Biochemist: A leucine set among arginines marks this site on the polymerase beta nucleotidyltransferase domain-containing protein from the FCB group.

The target sequence is: MNEIDQIIKNYDPEKVILFGSRVKSNSKEDSDYDFLIIKDTKTRRLNRREEALEGIYLKVPIDLLILTPEEIEYLKKMKSEFLKEILDEGVVVYEKR

The starting minibinder, 84 residues long, is: MFVYSLEIEPYKDGKRKSYIVRLEDENGEVKEAIVRASKFRWFMRQAFVGVKIEKLEDGSYVIDLTNLSEEIQEDVYEFVRRNQ

In silico complex, binder last:
Amino acid sequence: MNEIDQIIKNYDPEKVILFGSRVKSNSKEDSDYDFLIIKDTKTRRLNRREEALEGIYLKVPIDLLILTPEEIEYLKKMKSEFLKEILDEGVVVYEKR
Amino acid sequence: MFVYSLEIEPYKDGKRKSYIVRLEDENGEVKEAIVRASKFRWFMRQAFVGVKIEKLEDGSYVIDLTNLSEEIQEDVYEFVRRNQ
Repeated sequence: MNEIDQIIKNYDPEKVILFGSRVKSNSKEDSDYDFLIIKDTKTRRLNRREEALEGIYLKVPIDLLILTPEEIEYLKKMKSEFLKEILDEGVVVYEKR
Repeated sequence: MFVYSLEIEPYKDGKRKSYIVRLEDENGEVKEAIVRASKFRWFMRQAFVGVKIEKLEDGSYVIDLTNLSEEIQEDVYEFVRRNQ
């Protein structure tokens, strides 16, 4: 989808994973898009969505979960079921070399 | 700013699903906002990453914030303030 491509270009994240209802076979067509964005940033969590969407007009509802590599490693150590589900069922749509 | 607790109740105005979000800070001051379900879902995911949150039988939440990081407490405070 065009909006996520613009986010990737402008925000320069490390990795982007599509997850949630849009990945699952029983999703409704009008469901929100859920993306996990892994970005090395010093911005506090609550402000990262605004940072990522700067200058971008959304035509569809998009949820962005934006975590740093350090936060991802912490969740792995904690054996987060939420993160595990995203990593197991999600579709990697972008990964920086 | 330290925030001690966050209480969340389902709220419905006609067909629109929302939540009443109520915090108590270190001074005993209570702040409250009404937030649409989509914004609430986003907030819960983004602010409470790595925190186990229990949903009560009636769909409400009561969250003790005193042992959570200062960043989480500040984010809760700002979220409620921004949506008042």

How do they meet?

Structural biologist: Both binder helices touch that leucine, target L46, and the first also reaches an acidic patch of target D32, D34 and D63. Every structure and binding effect we discuss is a computed prediction, not a measurement.

Biochemist: What does K39E do in the first helix?

Structural biologist: It ranks far better and becomes the template, the design that further changes build on. Lysine has no steady partner, whereas glutamate forms a salt bridge with target R49, so complementary charge probably helps. Binder E71 also gains a bridge to target R45.

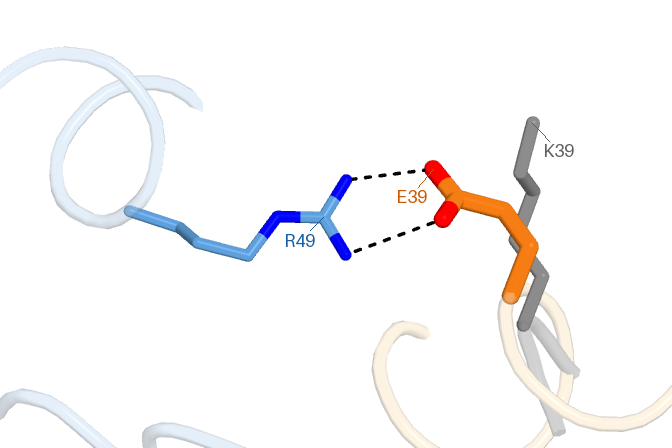
K39E beside target R49, with the old side chain gray, the new one orange and the target blue. Each close-up shows one of several predicted models, with close polar atoms joined by dashes; only those that persist from model to model count as bonds in the text.

Biochemist: And R45E/E71Y/E78A, across both helices?

Structural biologist: That candidate is far inferior by the score and cannot be placed reliably. In the template, binder R45 bridges target D34 and D63 and rests against F19, while binder E71 pairs with target R45 and binder E78 grazes target L46. Glutamate facing aspartates plausibly repels, but no change is isolated.

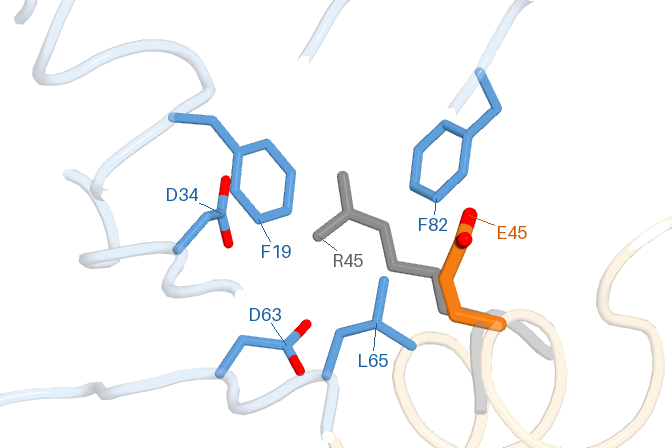
R45E overlaid on the template's pose, with target F19, D34 and D63.

Biochemist: What about Q46E in the first helix?

Structural biologist: It is predicted to weaken binding greatly, and its position on the target is uncertain. Glutamine hydrogen-bonds to the backbone of target R45 and I66. Glutamate has a similar shape but lacks the amide's hydrogen-bond donor, which may be what this spot needs.

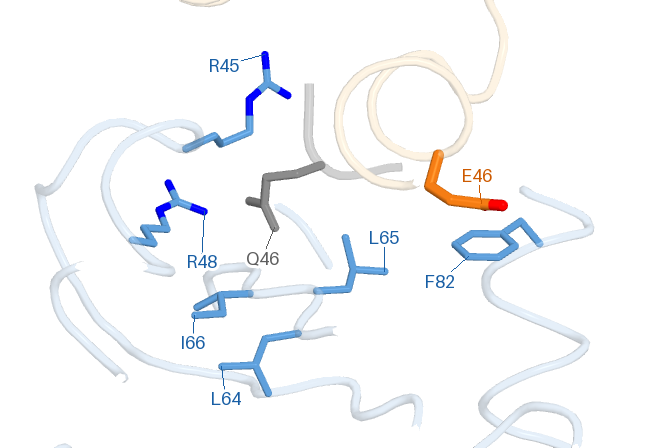
Q46E overlaid on the template's pose, with target R45 and I66.

Biochemist: Does E78D, in the second helix, matter?

Structural biologist: It ranks about the same, so the template stays. Glutamate only brushes target L46, and the shorter aspartate has no steady contact. New contacts from binder Q46 and A47 bring no net advantage.

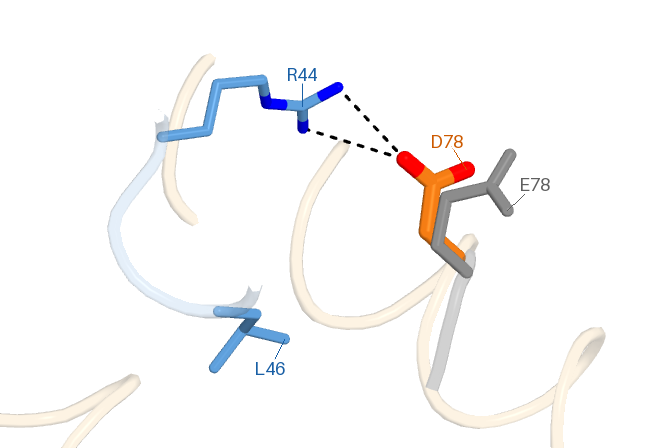
E78D with target R44 and L46.

Biochemist: How does D25L/S38R/E78D fare?

Structural biologist: It outperforms the template in silico, and all three changes carry forward. In the first helix, R38 bridges target D32 and lies against P61, where serine has no partner. Binder position 25, in the second strand, stays out of contact, and D78 skims target L46. The arginine is a plausible contributor, though this candidate does not isolate it.

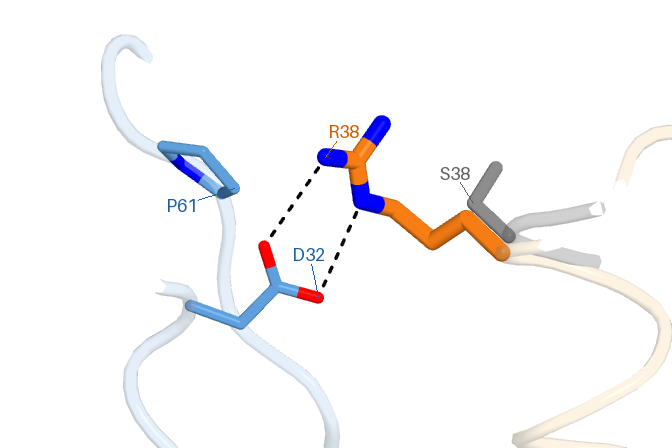
S38R with target D32 and P61.

Biochemist: What happens with R41V/E71H/R82S?

Structural biologist: There is a large predicted loss. Valine in the first helix gives up salt bridges to target D32, D34 and D63. In the second, serine drops a hydrogen bond to target N47, while position 71 remains marginal. Either lost arginine could contribute.

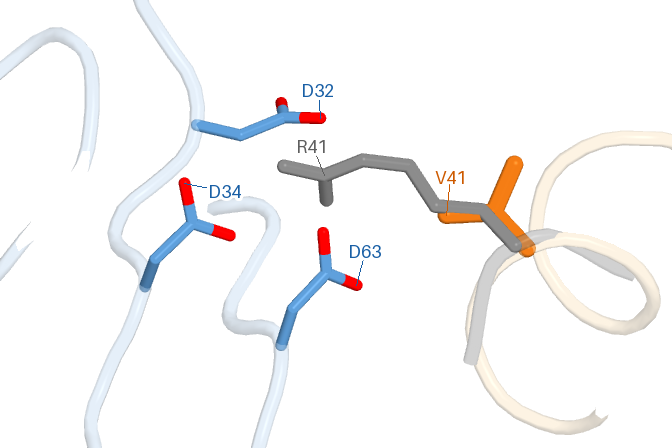
R41V with target D32, D34 and D63.

Biochemist: And W42E/G50F/D78M?

Structural biologist: It ranks far worse. W42, in the binder's first helix, lies against target L46 and R49. Glutamate loses the leucine contact, sits near like-charged target D63 and pairs with R49, while binder E39 loses that bridge. M78 still only grazes target L46. New packing by loop residue F50 against target R45, E71, Y74 and L75 does not rescue the combination.

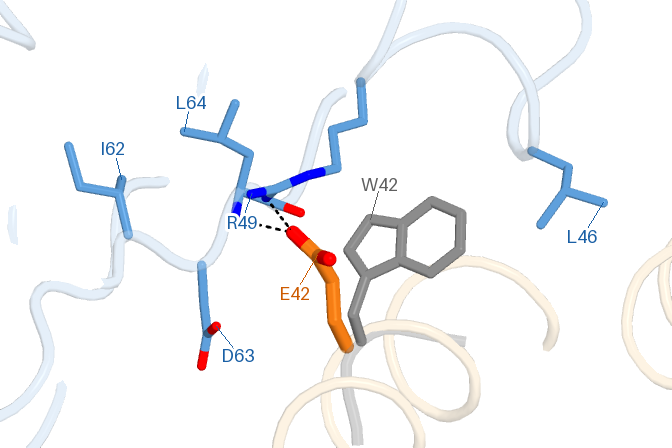
W42E with target L46, R49 and D63.

Biochemist: What of R41K/W42R/N67K?

Structural biologist: It underperforms badly in silico. K41 keeps the charge but loses the acidic patch, perhaps lacking arginine's reach and forked tip. R42 bridges target D63, but approaches positive R49 and loses tryptophan's hydrogen bond to the target L64 backbone. The binder's E39 bridge disappears too, and its loop position 67 has no partner either way. The changes cannot be judged separately.

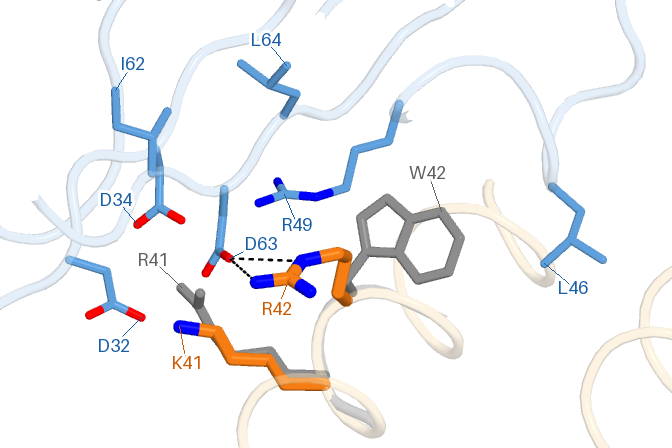
W42R and R41K with target D32, D34, R49 and D63.

Biochemist: How does R38Y compare?

Structural biologist: It is inferior by the score. Tyrosine keeps neither the bridge to target D32 nor the contact with P61. This single change supports a contribution from arginine, probably through its charge.

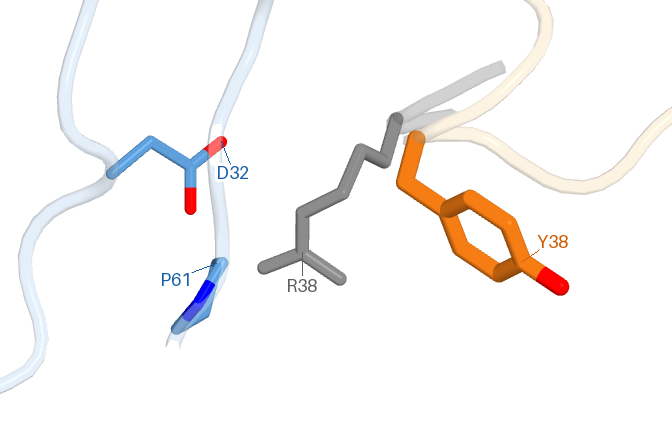
R38Y with target D32 and P61.

Biochemist: And W42D/I72E/D78W?

Structural biologist: Binding is predicted to weaken sharply. D42 gives up tryptophan's packing and hydrogen bond and puts negative charge near target D63, while binder E39 and R41 lose bridges. In the second helix, E72 turns a glancing contact with target R45 into a salt bridge, and W78 finds no partner. I suspect position 42, without proof.

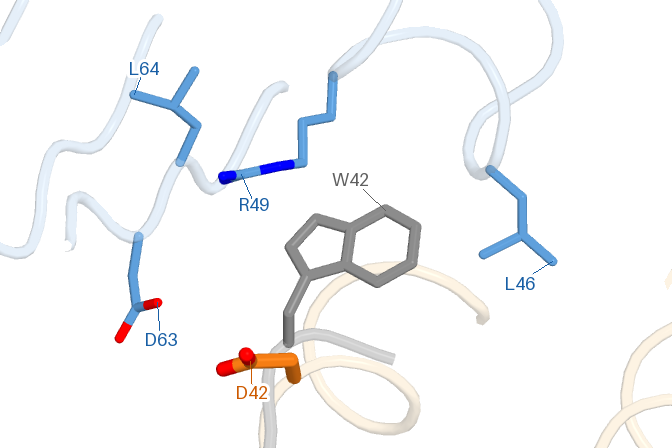
W42D with target L46, R49, D63 and L64.

Biochemist: Where does R41K/R45V/I72W rank?

Structural biologist: Far worse than the template, with no trustworthy arrangement to inspect. It replaces both first-helix arginines that bridge target D34 and D63, plus an isoleucine that brushes target R45. Losing those bridges is a reasonable but unconfirmed explanation.

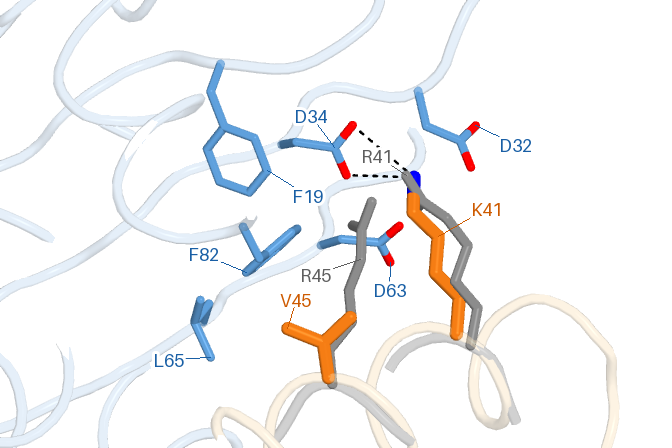
R45V and R41K overlaid on the template's pose, with target D32, D34 and D63.

Biochemist: What does R45Y do alone?

Structural biologist: It brings a large predicted loss. Tyrosine settles against target F82 but cannot form arginine's salt bridges to D34 and D63. Although binder R38 picks up target D63, aromatic packing seems a poor substitute for positive charge here.

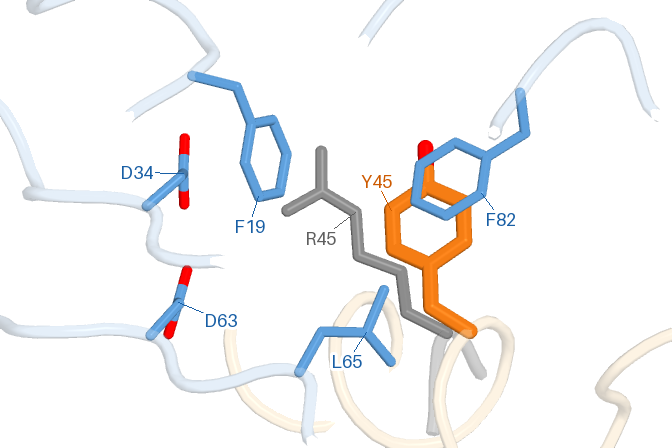
R45Y with target D34, D63 and F82.

Biochemist: And E39N?

Structural biologist: By the score, it is far inferior. Neutral asparagine loses the bridge to target R49, and binder V49 stops packing against target R45. That suggests position 39 benefits from the acid itself, beyond the removal of lysine.

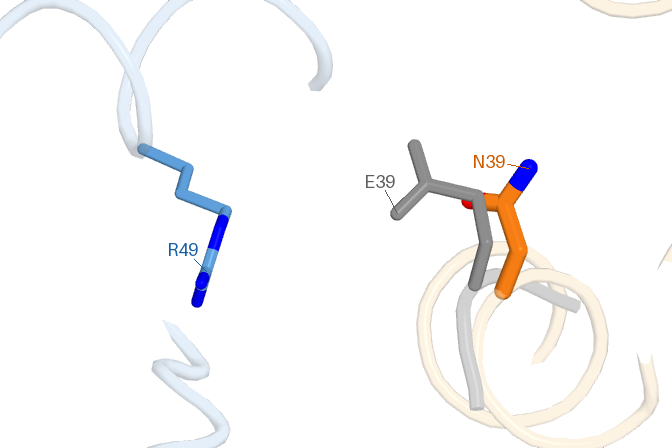
E39N with target R49.

Biochemist: What about A47V in the first helix?

Structural biologist: It is predicted to strengthen binding and becomes the template. Alanine hardly reaches target R45, whereas V47 makes a backbone hydrogen bond to it and nestles against target L46. Binder W42 also gains contact with target D63, and binder D75 hydrogen-bonds to the L46 backbone. A little more hydrophobic bulk may seat both helices better.

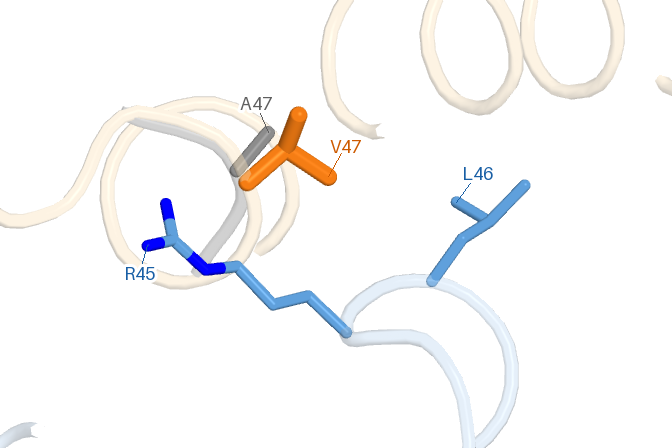
A47V with target R45 and L46.

Biochemist: How does W42V do?

Structural biologist: It underperforms in silico. Valine only skims target R49 and D63, losing the L46 packing and the L64 backbone hydrogen bond. Binder E39, R41 and Q46 lose contacts too. Hydrophobicity alone appears insufficient without tryptophan's broad ring and donor group.

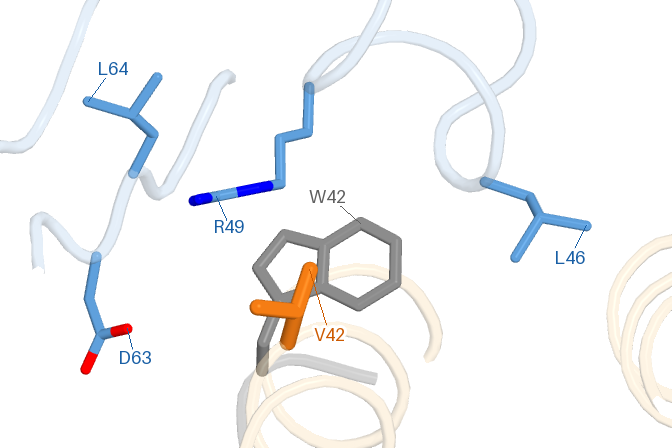
W42V with target L46, R49, D63 and L64.

Biochemist: And V49K, in the loop after that helix?

Structural biologist: It ranks far worse, and no dependable pose emerges. Valine tucks against target R45, L67 and L75, with a backbone hydrogen bond to that arginine. A long, positive side chain probably suits neither the leucines nor the nearby charge.

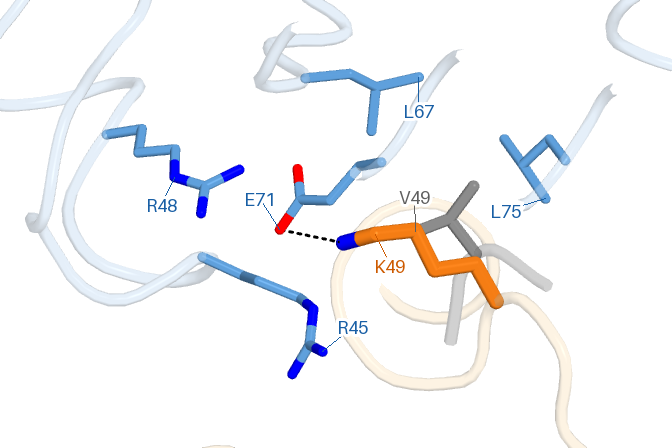
V49K overlaid on the template's pose, with target R45, L67 and L75.

Biochemist: What comes of E39F/E74H/R82D?

Structural biologist: A predicted loss. F39 forfeits the bridge to target R49. In the second helix, H74 touches target R44 without glutamate's salt bridge. D82 removes a positive charge near that arginine but loses the hydrogen bond to target N47. Each change's share is unresolved.

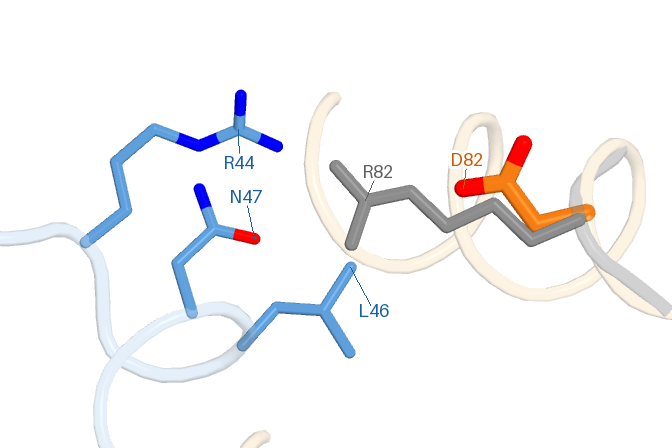
R82D with target R44, L46 and N47.

Biochemist: And D13E/R36P/K52E?

Structural biologist: It is about level by the score, so the template stands. These binder positions, in the first strand, third strand and a loop respectively, have no steady target contact before or after.

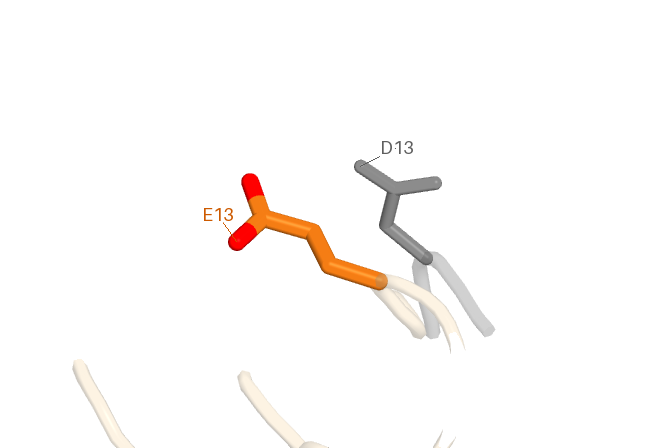
D13E, with no target residue near enough to draw.

Biochemist: Which candidate ranks best overall?

Structural biologist: The one carrying D25L/S38R/K39E/A47V/E78D. It is far superior to the start by the score, and its interface is predicted with confidence.

Its sequence is: MFVYSLEIEPYKDGKRKSYIVRLELENGEVKEAIVRAREFRWFMRQVFVGVKIEKLEDGSYVIDLTNLSEEIQEDVYDFVRRNQ

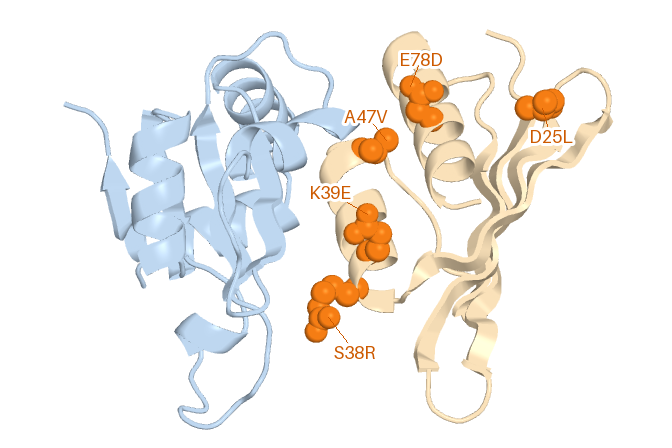
The final complex, with the target pale blue, the binder pale orange and side chains that differ from the start as orange spheres.

Biochemist: So what does this target want from a binder?

Structural biologist: The predictions favor arginines at binder positions 38, 41 and 45 facing the acidic patch, and glutamate at 39 facing target R49. They favor tryptophan at 42 and valine at 47 around target L46, glutamine at 46 for the target's backbone, and valine at 49 against target L67 and L75. In the modelled second helix, E74, D75 and D78 pair with target R44 while binder F79 covers the central leucine, though their individual value is less established.

They disfavor acids at binder positions 42, 45 and 46, lysine at 49, shrinking the tryptophan, and trading salt bridges for aromatic rings. The evidence on position 41, and on acids at 42 and 45, comes only from combined changes.